Biochemist: The residue that stands out at this site is a helical lysine, which the starting nanobody meets with charged, polar and nonpolar side chains.

The target is a eukaryotic ACB domain-containing protein: MANTGCQVTARAAICRFARFSVSRFLINLYTMSLDERFNKAAENVKNLKSKPSDEDLLELYGLFKQATVGDVNTSAPGLLDLKGKAKWNAWNGRKGLSQDQAKEQYIAKADSLVSSLGLA

The starting nanobody, numbered sequentially like the target, is: QVQLVESGGGSVQAGGSLRLSCAASGSTVSNYTHGWFRQAPGKEREGVAALLDSFDLTYYANSVKGRFTVSLDNAKNTVYLQMNSLKPEDTALYYCAAEDLGDIAIDTPLTYDYWGQGTQVTVSA

Computed backbone of the complex, before any changes:
């Protein structure tokens, strides 16, 4: 069996990294990037079995903009454009989250909606 | 599919009050952004007040702030414009309008898709 440093179970296995391979399938599950998870979540949101509430859609919108653009970089929309103001407020409300933090929150919200509404 | 019917217009002396009603049928008023518009003879139609109740957002034109109040009654499926301290300059044909919230996540331009036929308000000096 392990005749040189490998009998020290965990460390020997690490030291003999080239001798052990992790299944490409397991590595992919373990090492999915944040961007891959974010993109999958965005795709899932497009394929929900039923429409989320307007409040949930607005939350997803704000997180998506913070994740892809960062802090709000546009002026508030015209005063009569209340729908546009609601969208802008949702984005502005996430000001200060890093893009990665916004991606994590988006994924969490999307997964919650998949669990409650189902995928088509 | 949404029909909007205004009522409550009429003639009043300056300083008086009127309440306009906008009864909706075919959908619930809470699913829409609601706007009140007016058009005086020879002038462009202008936005007077707007309400997006779900997100507690309102708009009032500077000329009516403090005098006009927009509100919504879900039980009666009706939007109101309370007009106080009326002036001759408020004389116009008043319209209610609605914009479907639809898919709020899609970036669409502002459009009021549904309009009433209008109700006349006349304020005499």
């Amino acid at each position: 069996m392990a005749n040189t440093g490998c009998q020290v179970t965990a460390r020997a296995a690490i030291c003999r990294f080239a001798r052990f391979s992790v299944s490409r399938f397991l590595i992919n599950l373990y090492t999915m990037s944040l961007d891959e998870r974010f993109n999958k979540a965005a795709e899932n949101v497009k394929n929900l079995k039923s429409k989320p509430s307007d409040e949930d859609l607005l939350e997803l919108y704000g997180l998506f903009k913070q994740a892809t653009v960062g802090d709000v970089n546009t002026s508030a929309p015209g005063l009569l454009d209340l729908k546009g103001k609601a969208k802008w407020n949702a984005w502005n409300g996430r000001k200060g989250l890093s893009q990665d933090q916004a991606k994590e929150q988006y994924i969490a919200k999307a997964d919650s909606l998949v669990s409650s509404l189902g995928l088509a | 599919q949404v029909q909007l019917v205004e009522s409550g217009g009429g003639s009043v002396q300056a300083g008086g009050s009127l309440r306009l009603s906008c009864a909706a049928s075919g959908s619930t008023v809470s699913n829409y952004t609601h706007g009140w518009f007016r058009q005086a003879p020879g002038k462009e139609r202008e936005g007077v007040a707007a309400l997006l109740d779900s997100f507690d957002l309102t708009y009032y034109a500077n000329s009516v702030k403090g005098r006009f109040t927009v509100s919504l009654d879900n039980a009666k499926n009706t939007v109101y414009l309370q007009m106080n301290s009326l002036k001759p300059e408020d004389t116009a044909l008043y319209y209610c309008a609605a914009e479907d919230l639809g898919d709020i996540a899609i970036d669409t331009p502002l459009t009021y898709d549904y309009w009433g036929q209008g109700t006349q308000v006349t304020v005499s000096a």

How do they meet?

Structural biologist: CDR3 gathers around that lysine, target Lys83, and reaches target Leu57, Leu58 and Lys87. CDR2 covers much of target Leu79, Leu80, Leu82 and Ala86. All structures and binding outcomes here are computed, and none has been measured.

Biochemist: What does binder Leu110 to Phe do in CDR3?

Structural biologist: It is predicted to boost binding. Leucine rests against target Asp81, while phenylalanine also reaches target Leu80, probably burying more of that nonpolar loop residue. Binder Leu101 adds a backbone hydrogen bond to target Lys83. This mutant becomes the running best.

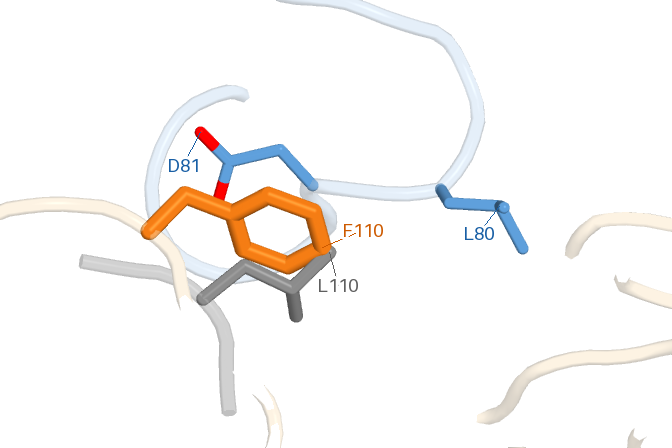
Leu110 to Phe beside target Leu80 and Asp81, with the old side chain gray, the new one orange and target residues blue. Each close-up shows one of several predicted models, with close polar atoms joined by dashes; only those that persist from model to model count as bonds in the text.

Biochemist: And binder Leu52 to Arg with Asp100 to Glu?

Structural biologist: Predicted binding is far weaker, with no reliable placement of the nanobody. In the running best, Leu52 touches target Leu82 and Asp100 bonds to target Lys83 through the backbone. Arginine may be unwelcome beside a leucine, but the substitutions cannot be separated.

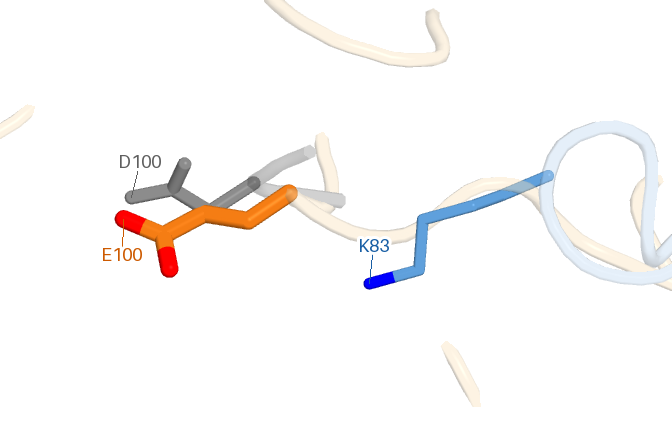
Asp100 to Glu near target Lys83, overlaid on the earlier pose.

Biochemist: How about binder Leu51 to Arg, Ile104 to Tyr, Thr108 to Ile and Phe110 to Ile?

Structural biologist: They are predicted to destabilize the complex severely, leaving its geometry uncertain. Leu51 is peripheral, but Ile104 lies against target Leu57, Leu58 and Lys87, where tyrosine may be too bulky. The mutant also loses the Thr108 hydroxyl that can bond to target Lys83, and the ring at 110.

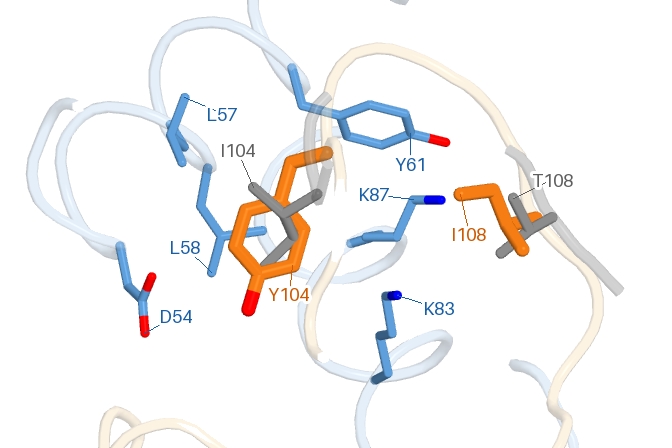
Ile104 to Tyr and Thr108 to Ile with target Leu57, Leu58, Lys83 and Lys87.

Biochemist: What about binder Leu51 to Tyr and Phe55 to Lys, in CDR2?

Structural biologist: The pair is predicted to diminish binding sharply, and no trustworthy pose emerges. Leu51 only grazes target Leu82, whereas Phe55 covers target Asp54, Leu58 and Ala86. Lysine might suit the aspartate but would cover the nonpolar residues poorly.

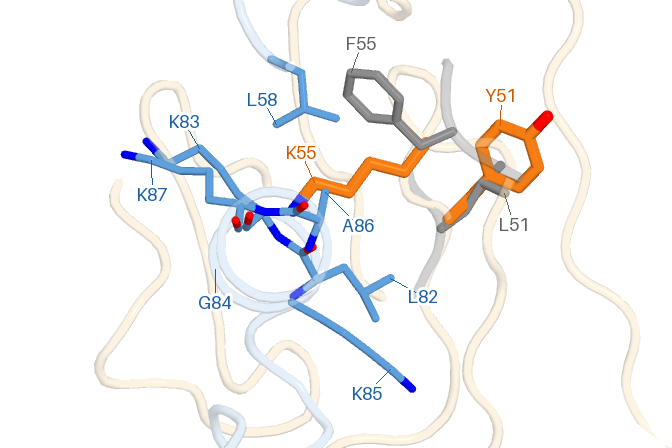
Phe55 to Lys and Leu51 to Tyr near target Leu58, Leu82 and Ala86, overlaid on the earlier pose.

Biochemist: Take binder Thr33 to Val, Glu99 to Trp, Ile104 to Thr and Phe110 to Tyr.

Structural biologist: Predicted binding is much weaker, without a dependable structure. Tryptophan cannot keep the Glu99 salt bridge to target Lys83, and threonine offers the target's leucines less nonpolar surface. The contacts of position 33 with target Leu82 and 110 with target Leu80 may also change, so no single cause is clear.

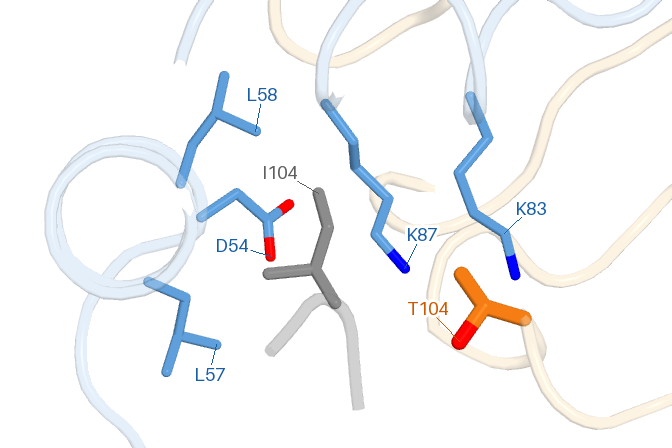
Ile104 to Thr near target Leu57, Leu58 and Lys87, overlaid on the earlier pose.

Biochemist: And binder Tyr59 to Met alone?

Structural biologist: It is predicted to destabilize the complex greatly, and the pose becomes unreliable. This CDR2 tyrosine lies against target Leu79 and Leu80. Methionine is hydrophobic too, so the broad, rigid ring may be what matters.

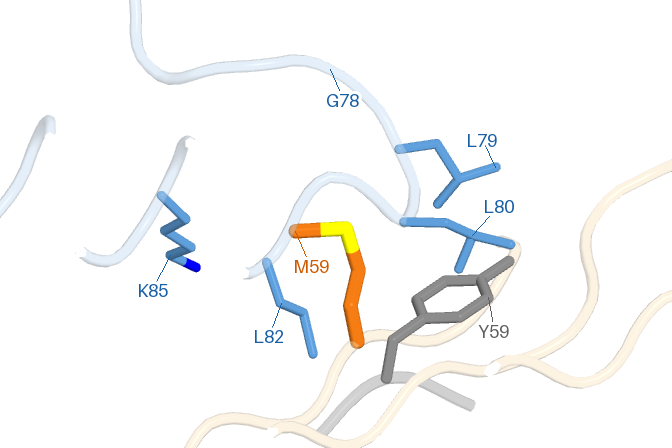
Tyr59 to Met beside target Leu79, Leu80 and Leu82.

Biochemist: What follows from binder Leu51 to Ile, Thr58 to Pro, Ala105 to Ile and Tyr112 to Arg?

Structural biologist: Far weaker predicted binding, with no convincing pose. The original residues only brush the target: 51 and 58 at Leu82, 105 at Tyr61, and 112 at Leu80. Such light contacts explain little, though proline could distort the CDR2 backbone.

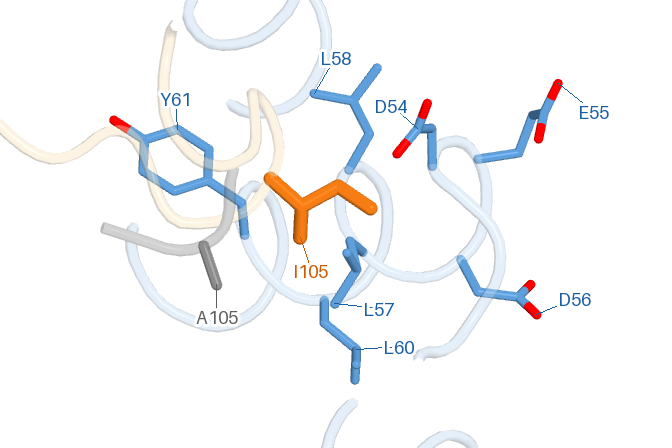
Ala105 to Ile near target Leu57, Leu60 and Tyr61, overlaid on the earlier pose.

Biochemist: How does binder Tyr59 to Val fare?

Structural biologist: It is predicted to diminish binding greatly, leaving the placement unresolved. Like methionine, valine presumably cannot replace a ring spread across target Leu79 and Leu80.

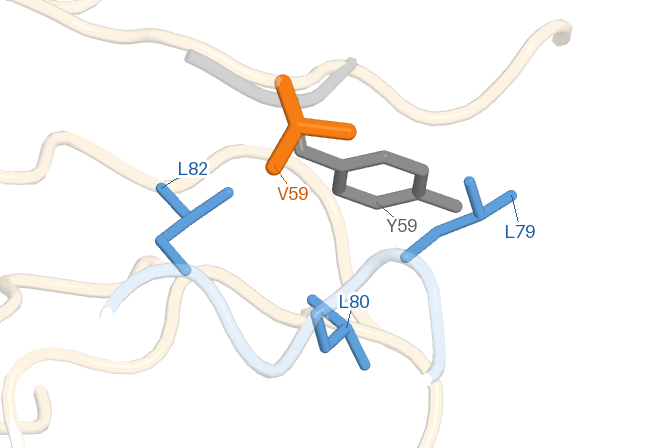
Tyr59 to Val near target Leu79, Leu80 and Leu82, overlaid on the earlier pose.

Biochemist: And binder Ala105 to Leu with Ile106 to Glu, in CDR3?

Structural biologist: Predicted binding is much stronger. Where alanine skims target Tyr61, leucine nestles against target Leu57, Leu60 and Tyr61. Position 106 keeps its backbone hydrogen bond to target Lys87, although binder Ile104 stops packing against that lysine. Filling the hydrophobic patch is the likeliest explanation, but glutamate may contribute. Both substitutions enter the running best.

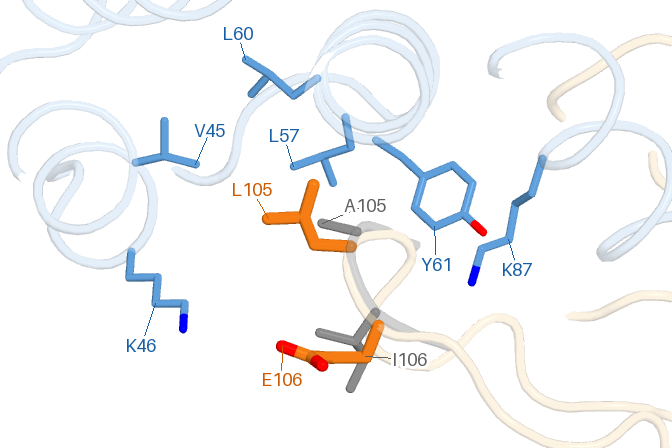
Ala105 to Leu and Ile106 to Glu with target Leu57, Leu60, Tyr61 and Lys87.

Biochemist: What of binder Thr33 to Trp, Leu101 to Gly, Ile104 to Asn and Leu105 to Val?

Structural biologist: They are predicted to destabilize the complex heavily, and no credible pose remains. Tryptophan may crowd target Leu82, and glycine removes a side chain lying on target Lys83. Polar asparagine and shorter valine probably cover the target's Leu57, Leu58 and Leu60 less well.

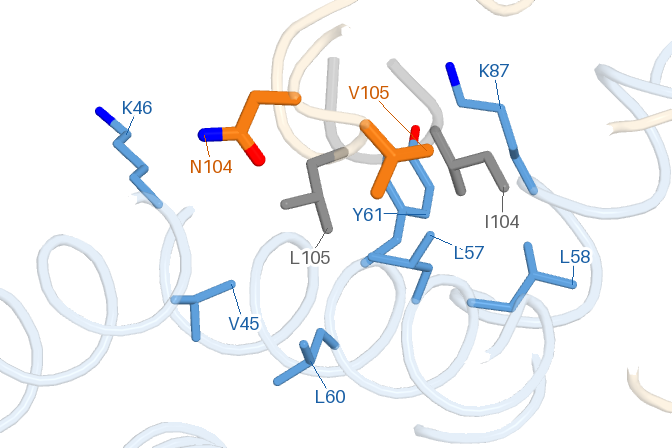
Leu105 to Val and Ile104 to Asn with target Leu57, Leu58, Leu60 and Tyr61.

Biochemist: Suppose binder Asp53 goes to Glu and Glu99 to Asp.

Structural biologist: That is predicted to stabilize the complex. Position 53 has no persistent target contact either way. The shorter Asp99 stops packing against target Lys83 but keeps the salt bridge, still close to the like-charged target Asp81. Binder Asp103 now also pairs with Lys83, while binder Leu101 loses its backbone bond there. Better charge pairing may account for the gain, and this mutant is the new running best.

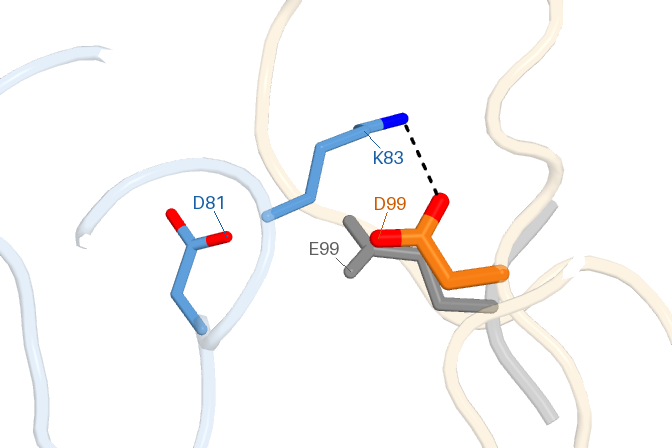
Glu99 to Asp beside target Asp81 and Lys83.

Biochemist: And binder Ser54 to His with Leu57 to Val?

Structural biologist: Predicted binding is far weaker, even though histidine hydrogen-bonds to target Asp54, which serine hardly reaches. Valine keeps target Leu82 but loses target Ala86, and the bridge from binder Asp103 to target Lys83 disappears. The new bond apparently cannot offset those losses.

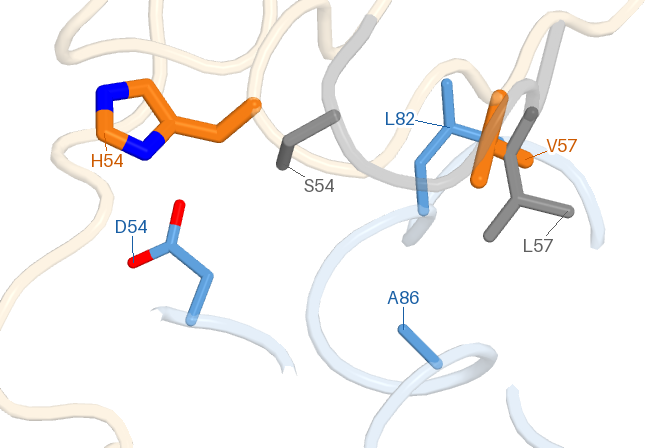
Leu57 to Val and Ser54 to His with target Asp54, Leu82 and Ala86.

Biochemist: What does binder Tyr59 to Val do in this background?

Structural biologist: Again it is predicted to diminish binding sharply. Valine touches target Leu79, Leu80 and even Leu82, but binder Leu57 loses target Ala86 and binder Asp103 loses its salt bridge. The ring may help seat the whole nanobody.

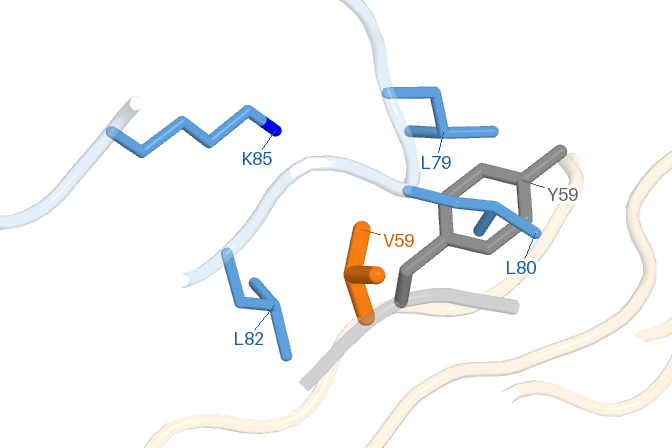
Tyr59 to Val with target Leu79, Leu80, Leu82 and Lys85.

Biochemist: How about binder Phe55 to Leu with Asp103 to Ser?

Structural biologist: Predicted binding is weaker. Leu55 keeps target Asp54, Glu55 and Leu58, but both it and binder Leu57 lose target Ala86. Serine gives up the salt bridge to target Lys83. New hydrogen bonds from binder Ser54 and Leu101 seem not to compensate.

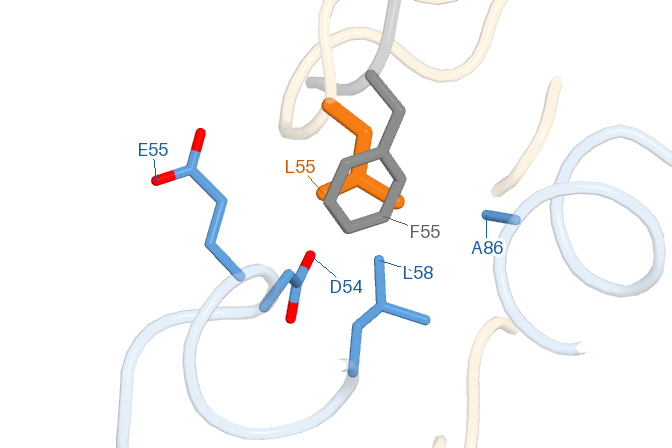
Phe55 to Leu with target Asp54, Glu55, Leu58 and Ala86.

Biochemist: And binder Thr33 to Val, Leu52 to Ser, Phe55 to Leu and Thr111 to Ser?

Structural biologist: Together they are predicted to boost binding. Val33 in CDR1 adds target Lys83 to its contact with Leu82, perhaps because a methyl suits the lysine's hydrocarbon stem better than a hydroxyl. Ser52 largely withdraws from target Leu82, Leu55 retains only target Ala86, and position 111 stays clear of the target. Binder Ser54 hydrogen-bonds to target Asp54, and binder Ile104 reaches target Lys83. No substitution earns sole credit, and all join the running best.

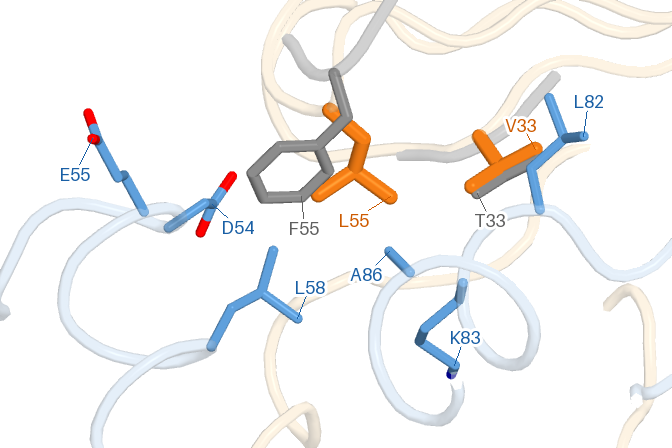
Phe55 to Leu and Thr33 to Val with target Leu58, Leu82, Lys83 and Ala86.

Biochemist: Consider binder Ser52 to Val, Ile104 to Gly, Leu105 to Ile and Glu106 to Phe.

Structural biologist: Predicted binding is far weaker, and the arrangement is uncertain. Ser52 makes little contact, and Glu106 holds target Lys87 through the backbone. Glycine, however, removes the side chain covering target Leu57 and Leu58, and isoleucine's early branch may fit poorly beside target Leu60 and Tyr61.

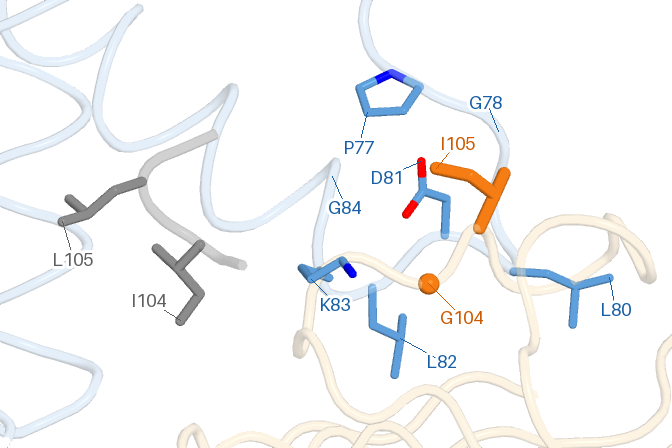
Ile104 to Gly and Leu105 to Ile, overlaid on the earlier pose, with target Leu80, Leu82 and Lys83 drawn.

Biochemist: What about binder Asp100 to Asn and Asp107 to Gly?

Structural biologist: They are predicted to destabilize the complex markedly. Asn100 keeps the backbone bond to target Lys83. But Asp107, which in the running best hydrogen-bonds to target Tyr61 and forms a salt bridge with target Lys65, loses both on becoming glycine. Binder Leu105 also slips off target Leu60, and the Asp103 bridge goes, suggesting that Asp107 anchors the loop.

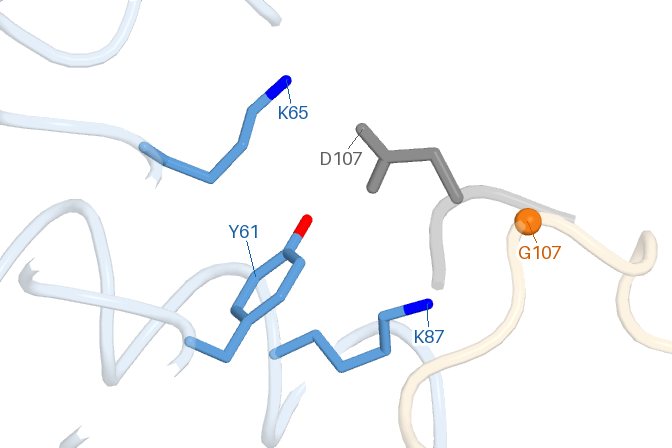
Asp107 to Gly with target Tyr61, Lys65 and Lys87.

Biochemist: And binder Asp99 to Tyr with Leu105 to Phe?

Structural biologist: These are predicted to diminish binding greatly. Tyrosine hydrogen-bonds to target Asp81 and the backbone of target Leu82 and Lys83, but neither it nor binder Asp103 forms a salt bridge with Lys83. Phe105 touches the same residues as leucine. Lost charge pairing is a plausible cause, though the larger ring may also fit less well.

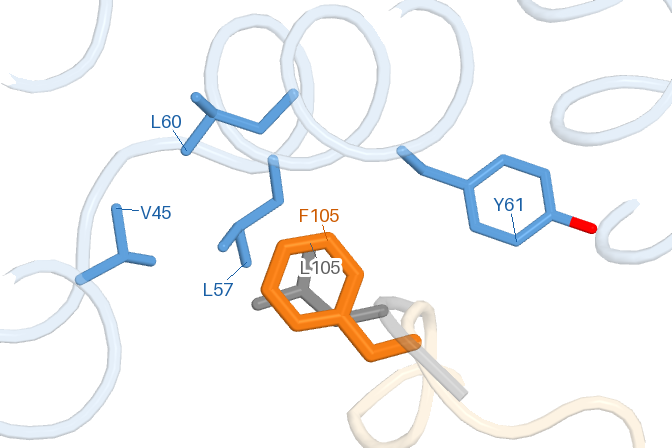
Leu105 to Phe with target Leu57, Leu60 and Tyr61.

Biochemist: Which design comes out best overall?

Structural biologist: The one carrying Val33, Ser52, Glu53, Leu55, Asp99, Leu105, Glu106, Phe110 and Ser111. Its modelled interface is confident, and its predicted binding is far stronger than the starting nanobody's.

Its sequence is: QVQLVESGGGSVQAGGSLRLSCAASGSTVSNYVHGWFRQAPGKEREGVAALSESLDLTYYANSVKGRFTVSLDNAKNTVYLQMNSLKPEDTALYYCAADDLGDILEDTPFSYDYWGQGTQVTVSA

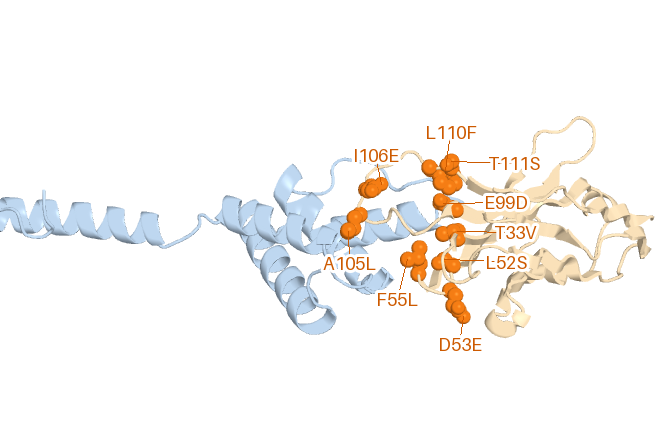
The final complex, with the target pale blue, the binder pale orange and side chains differing from the start as orange spheres.

Biochemist: So what does this target want from a binder?

Structural biologist: The predictions favor hydrophobic cover for its leucines and acidic partners for its lysines. Binder Ile104 and Leu105 cover the target's helical patch of Leu57, Leu58, Leu60 and Tyr61. Rings at binder 59 and 110 suit the target's Leu79–Leu80 loop, while binder Val33 and Leu57 meet target Leu82. Binder Asp99 and Asp103 pair with target Lys83, Asp107 engages target Tyr61 and Lys65, and the CDR3 backbone holds target Lys87.

The clearest thing to avoid is replacing binder Tyr59 with an aliphatic residue. Mutants with several substitutions also argue, less directly, against changing Ile104, shortening Leu57 or Leu105, or removing the charge at binder 99, 103 or 107, even in exchange for new hydrogen bonds.